# Editing a minibinder against a Thermicanus YlbF family regulator

Our target was a YlbF family regulator from Thermicanus.

Target sequence: MEYSLAYSLARKIEESEEYHALKEAYEEIGKDPEAKRMLLDFRQRERELQEKQLAGEELDNEEVEKLQRLFDTIRLHQGISRLMEQESRLMLLYEDIQRILAEPLGKLADIIE

Starting binder: MSAAEMIASFYRILQPAERRLKRASSPDDDEAESLESRVEEALEALEQARAVVEGSDDSDSTVVQLAIRAGFRSYLAVRRYLRRNR

The predicted pose of the binder on its target:
Amino acid sequence: MEYSLAYSLARKIEESEEYHALKEAYEEIGKDPEAKRMLLDFRQRERELQEKQLAGEELDNEEVEKLQRLFDTIRLHQGISRLMEQESRLMLLYEDIQRILAEPLGKLADIIE
Amino acid sequence: MSAAEMIASFYRILQPAERRLKRASSPDDDEAESLESRVEEALEALEQARAVVEGSDDSDSTVVQLAIRAGFRSYLAVRRYLRRNR
């Protein structure tokens, strides 16, 4: 099988509106030390709660509320809001591509049913 | 903890939360309807991230991290909704 089309797809992803918008959103955050600090602080606190959840610990309702209020607050920042929006758009693009690539395998599974 | 274990864990937590959300929500509650859509998208994202991880050992991929974040944030949003409406 030739892989030239697969490499062309990767290039098209890099050329996509979704990819460029996310890249620009990252670069904008990188130029804004206050926004970067706010985002990284939120992600660190989020990771701490994620680790508790995965360890089976009951999450403290006050800790969860504090994180959610912090999330609501940082999303007021235009750069952070745009970054999160572009992250969602990229995730949706990738899901569509994965669904398209999975279709031939689904046809094989249908043979056995 | 590996990315595959994180994906499986958040999927396992989010599915029951989705069912509780659907049972608890009022027919006219726009917030609940919007949240149900977010949860469905997060579950789909976690499913797609599982496929990526099964094809690679690289847990640092952007798509995998985004799916895990979407899963956890959606779970917390459901938890907040259920607390306020109970």

Every structure and binding outcome here is a computed prediction, with no experimental measurement behind it.

## Phe10→Ser, Asp30→Pro and Val52→Glu

For these three binder edits together, predicted binding was much lower. Phe10, in helix 1, had packed against the target's Gln50 and Leu54, while serine made no stable contact. In helix 2, position 30 stayed off the interface and position 52 lost its light touch on target Tyr94 and Gln98. The binder shifted. We might suspect the missing aromatic ring, but the edits were not separated.

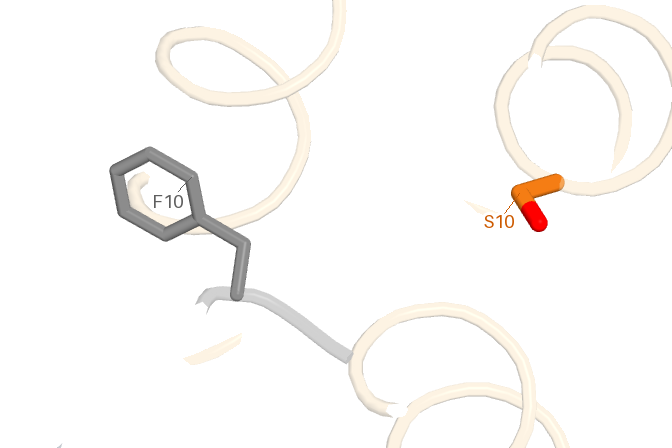
Phe10→Ser, with the old binder overlaid on the new pose and no target residue in range; close-ups show old side chains gray, new ones orange and target residues blue. These views use one predicted model apiece and draw its polar contacts as dashes; the description keeps to bonds found in a majority of the models.

## Arg83→Pro

Arg83→Pro was a large predicted setback. This helix 3 arginine had rested on target Asn61 and formed a salt bridge with Glu65. The variant had no reliable placement. Proline lacks the backbone hydrogen a helix needs, so the damage may have gone beyond the lost charge.

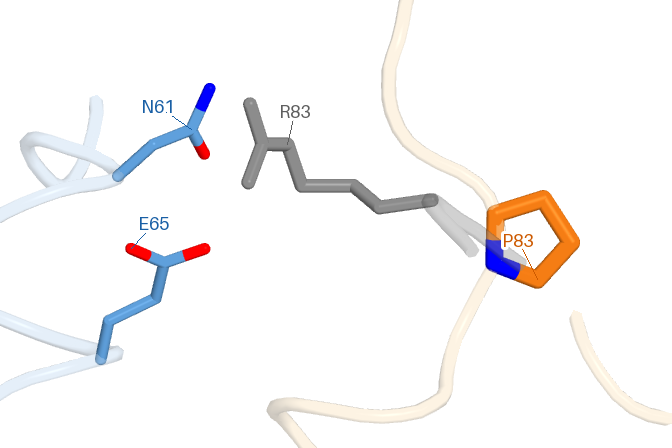
Arg83→Pro overlaid on the parent's pose, beside target Asn61 and Glu65.

## Ser9→Lys, Val63→Ile and Tyr75→Ser

Against the parent, still our starting design, this variant lost on predicted affinity. Where Ser9 had grazed target Leu54, lysine packed against it and hydrogen-bonded to its backbone. In helix 3, isoleucine kept valine's contact with target Tyr94, and position 75 still brushed Gln53. These contacts did not explain the loss.

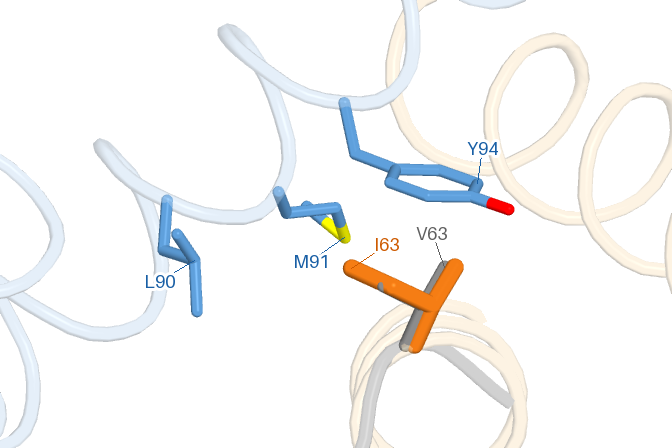
Val63→Ile with target Leu90, Met91 and Tyr94.

## Arg79→Gln

With Arg79→Gln, the modelled interaction lost strength. From helix 3, arginine had hydrogen-bonded to target Asn61 and the backbone of Leu59, in a neighboring loop. Glutamine held neither, plausibly because it is shorter.

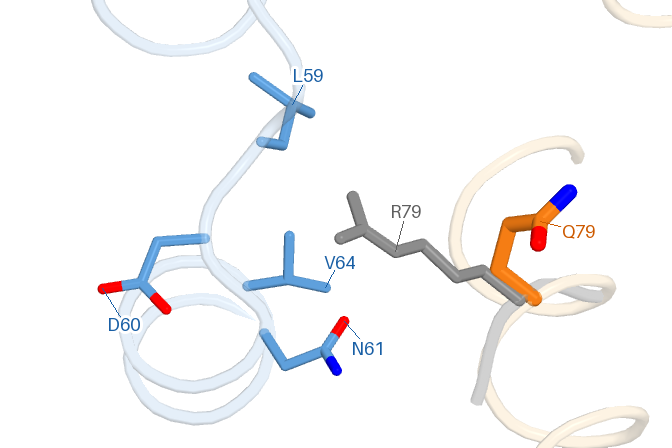
Arg79→Gln with target Leu59, Asp60, Asn61 and Val64.

## Val63→Ile

For Val63→Ile alone, predicted binding was far lower. Valine had packed against target Tyr94, but now no dependable pose emerged. Crowding by one extra carbon would be an incomplete explanation, since isoleucine had fitted there alongside Ser9→Lys and Tyr75→Ser.

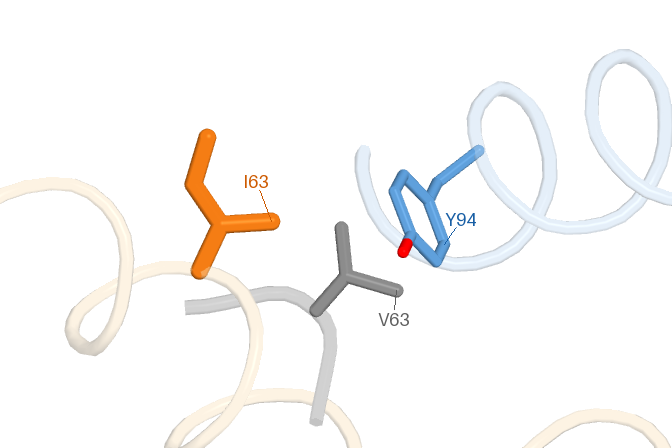
Val63→Ile beside target Tyr94.

## Met6→Lys, Glu44→Arg and Arg79→Gln

This combination was a major computed setback. Met6, in helix 1, had lain against target Leu54, a natural hydrophobic pairing that lysine did not keep. Gln79 again lacked arginine's hydrogen bonds. The binder moved, and position 44 in helix 2 went from brushing target Glu95 to brushing Leu54. We could not apportion the blame.

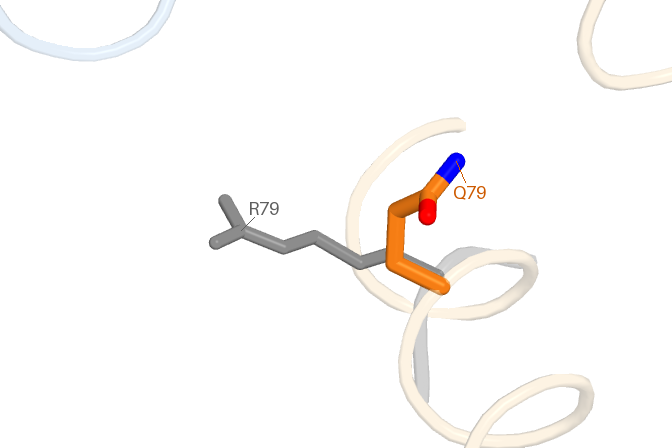
Arg79→Gln, with the old binder overlaid on the new pose and no target residue in range.

## Ser9→Arg

Against the parent, Ser9→Arg lost heavily on predicted affinity. This helix 1 serine had only skimmed target Leu54, and arginine found no lasting partner. So small a contact change left the large drop unexplained.

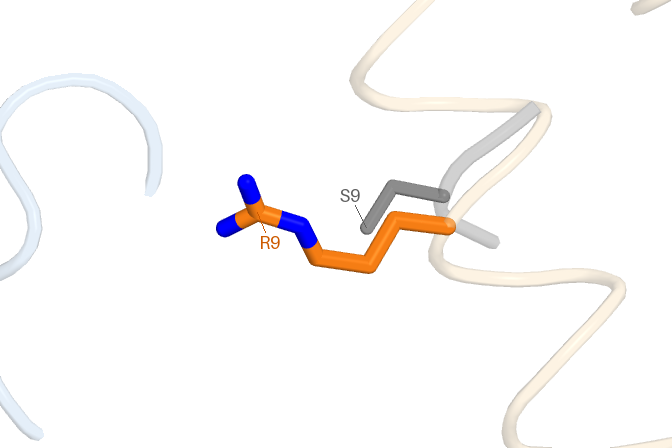
Ser9→Arg, with the old binder overlaid on the new pose and no target residue in range.

## Ala45→Arg

With Ala45→Arg, the modelled interaction weakened sharply. In helix 2, alanine had packed on target Met91 and hydrogen-bonded through its backbone to Glu95. Arginine kept neither contact, and the binder shifted, pulling Met1 and Met6 off target Leu54. Perhaps this parent could not accommodate the longer side chain.

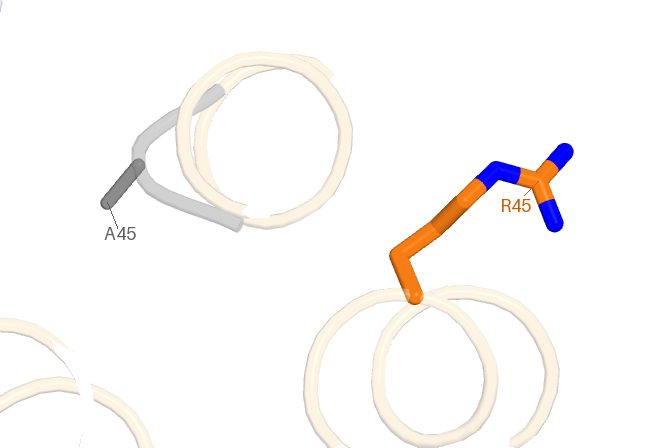
Ala45→Arg, with the old binder overlaid on the new pose and no target residue in range.

## Val52→Glu

For Val52→Glu alone, predicted binding was higher. Valine had grazed target Tyr94 and Gln98; glutamate grazed only Tyr94. Elsewhere, binder Met1, Glu5 and Met6 gained packing on target Glu51, Leu54 and Gln50, respectively, while Phe10 left Leu54. The benefit may therefore have been indirect. This design became the parent.

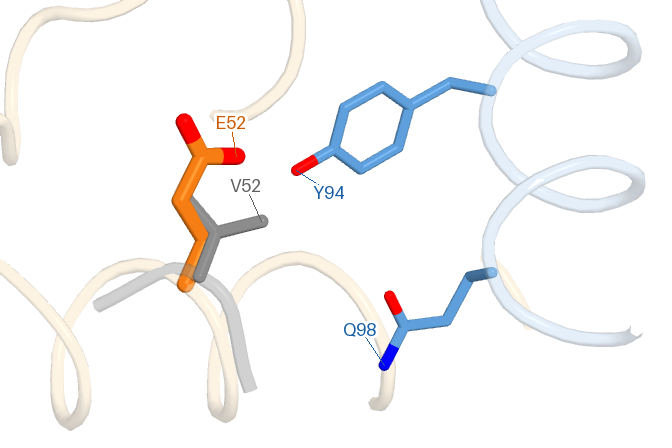
Val52→Glu with target Tyr94 and Gln98.

## Phe10→Ser, Leu66→Met and Leu76→Ser

These edits amounted to a large predicted setback. Phe10 had covered target Gln50 and Gln53. In helix 3, Leu66 had packed on target Glu87 and Met91, and Leu76 on Val64, with a backbone hydrogen bond to Gln68. No trustworthy pose remained, perhaps because two serines offered too little nonpolar surface.

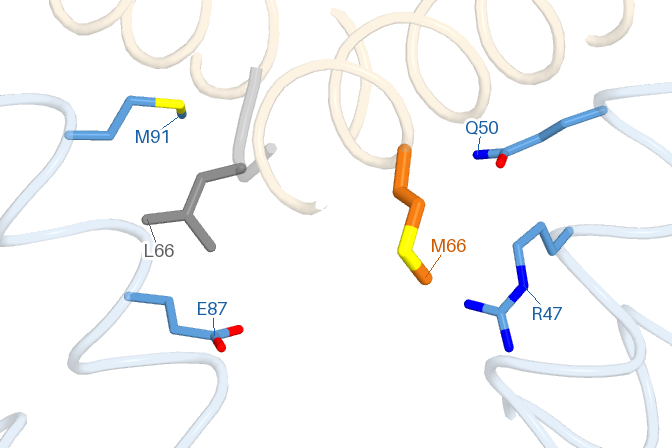
Leu66→Met overlaid on the parent's pose, among target Arg47, Gln50, Glu87 and Met91.

## Leu66→Arg, Tyr75→Leu and Arg79→Thr

Against the parent, this helix 3 variant fell far behind on predicted affinity and could not be placed with confidence. It put a charge where leucine had met target Met91, replaced the tyrosine brushing Gln53, and shortened the side chain that reached Leu59 and Asn61. Any of these could have contributed.

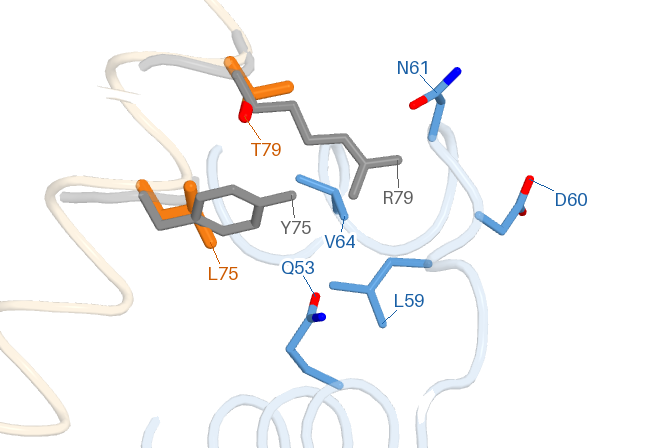
Arg79→Thr and Tyr75→Leu overlaid on the parent's pose, with target Gln53, Leu59, Asp60, Asn61 and Val64.

## Arg73→Gly

With Arg73→Gly, the computed interaction became much weaker, and the pose was uncertain. This helix 3 arginine had formed a salt bridge with target Glu46 and packed against Phe42 and Phe71. Those contacts apparently outweighed its proximity to the target's like-charged Arg43, although glycine may also have loosened the helix.

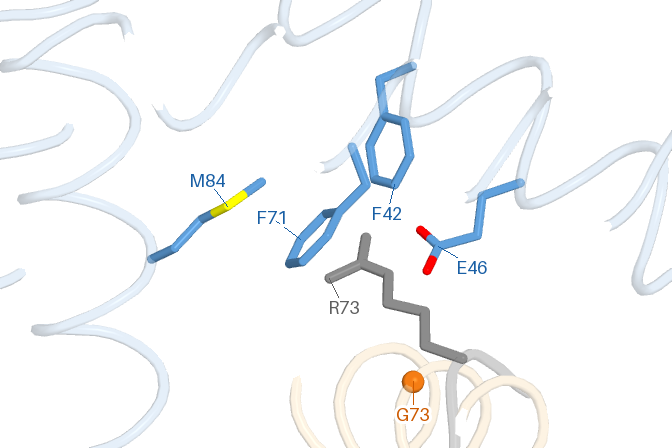
Arg73→Gly with target Phe42, Glu46, Phe71 and Met84.

## Pro16→Arg, Ala45→Arg and Arg83→Ala

For this trio, predicted binding was higher. Position 16, in helix 1, stayed off the target. Arg45 now packed on target Met91 and Glu95 and paired its charge with Glu95, while Ala83 only brushed Asn61. Binder Glu52 gained a hydrogen bond to target Tyr94, and Tyr75 settled on Gln53, though Met1 and Glu5 lost contacts.

Why did Arg45 fit this time? Its accompanying edits or the inherited Glu52 may have helped, so no single edit earned the credit. Alanine's presence at 83 also suggested that the earlier trouble there came from proline itself. All three edits were carried into the new parent.

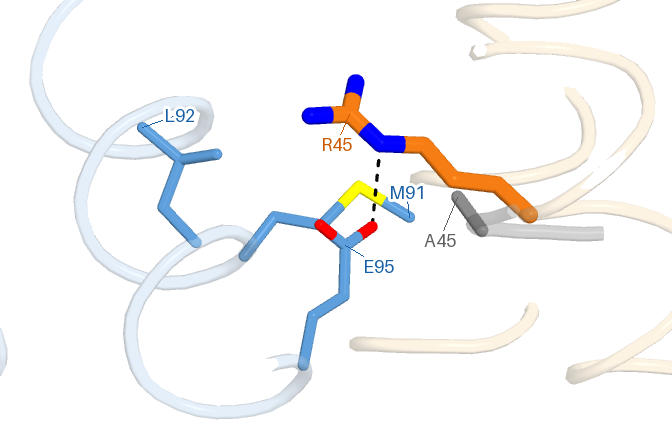
Ala45→Arg with target Met91, Leu92 and Glu95.

## Met6→Lys, Phe10→Ser and Glu47→Arg

This set was a severe predicted setback. Positions 6 and 10 both let go of target Leu54. In the shifted pose, Arg47 of helix 2 packed there, where glutamate had touched nothing, and binder Arg45 lost its salt bridge. The hydrophobic face of helix 1 had probably helped orient the binder.

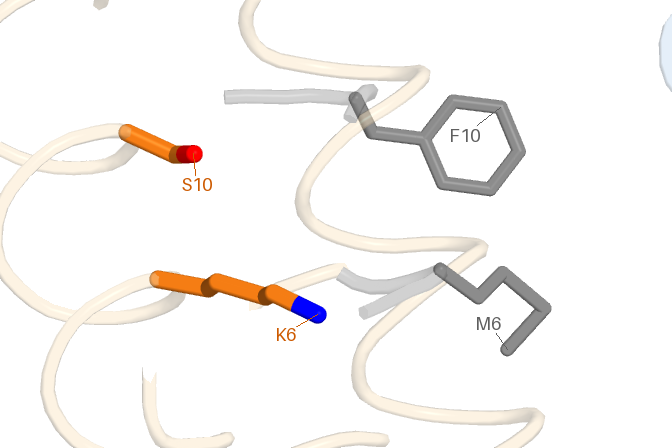
Phe10→Ser and Met6→Lys, with the old binder overlaid on the new pose and no target residue in range.

## Thr62→Leu, Ile68→Leu and Arg79→Gln

Against the parent, these helix 3 edits lost substantially on predicted affinity. Unlike threonine, Leu62 lightly touched target Leu22, Tyr26 and Leu90, while position 68 still grazed Gln50. Gln79 gave up arginine's hydrogen bonds and its packing on target Val64. Binder Arg80 traded its salt bridge with target Asp72 for packing on Val64 and Glu65.

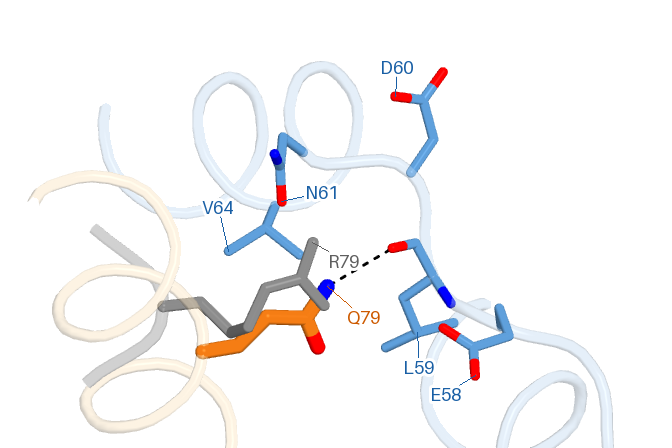
Arg79→Gln with target Glu58, Leu59, Asp60, Asn61 and Val64.

## Arg79→Gln

With Arg79→Gln alone, the modelled interaction kept roughly the parent's strength, and the parent was retained. Glutamine again lost target Leu59, Asn61 and Val64, and binder Arg80 made the same trade, perhaps compensating. The preceding design's drop thus seemed to require one or both leucine edits.

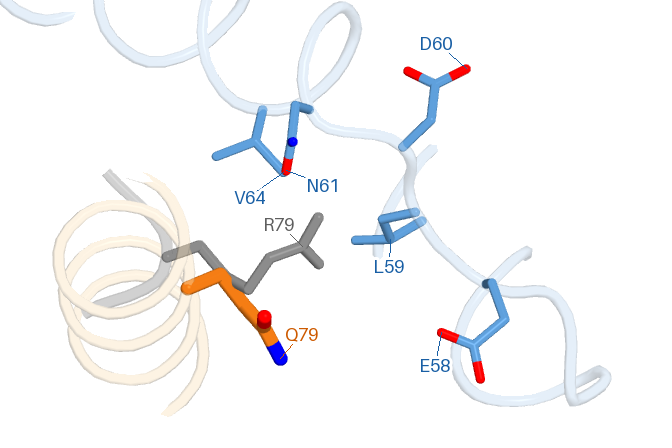
Arg79→Gln on its own, with target Glu58, Leu59, Asp60, Asn61 and Val64.

## What this target wants from a binder

Our best design carried Pro16→Arg, Ala45→Arg, Val52→Glu and Arg83→Ala. It had a confidently modelled interface and far better predicted binding than the start.

Best design: MSAAEMIASFYRILQRAERRLKRASSPDDDEAESLESRVEEALERLEQARAEVEGSDDSDSTVVQLAIRAGFRSYLAVRRYLARNR

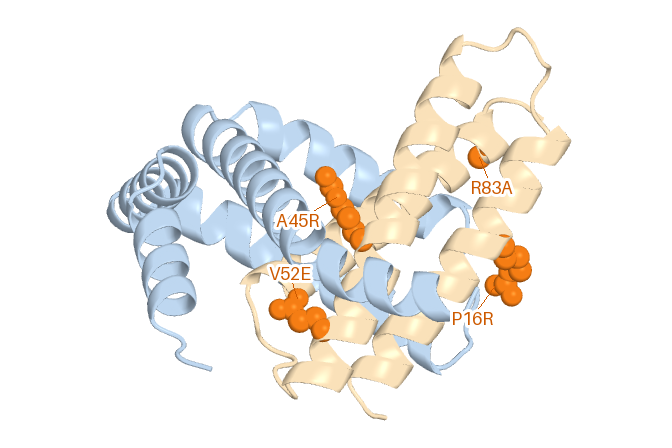
The whole complex, target pale blue and binder pale orange, with side chains changed from the start as orange spheres.

The predictions favored a hydrophobic helix 1 face, with binder Met6, Phe10 and Ile13 against target Gln50, Gln53 and Leu54. Along helix 3, they favored keeping Val63 on target Tyr94, Leu66 on Met91 and Leu76 on Val64. Binder Phe72, never edited, spanned the target from Glu46 to Leu59.

Around this packing, they favored arginines facing target acids: Arg73 with Glu46, the untested Arg80 with Glu65 and Asp72, and, in the right background, Arg45 with Glu95. Glutamate suited binder position 52, beside target Tyr94. Arg79 mattered in the starting design but was replaceable by glutamine in the best.

The predictions argued against glycine at binder position 73, proline at 83, isoleucine at 63, arginine at 9, and combinations that made the hydrophobic contacts polar. Above all, they favored retesting an edit whenever the parent changed.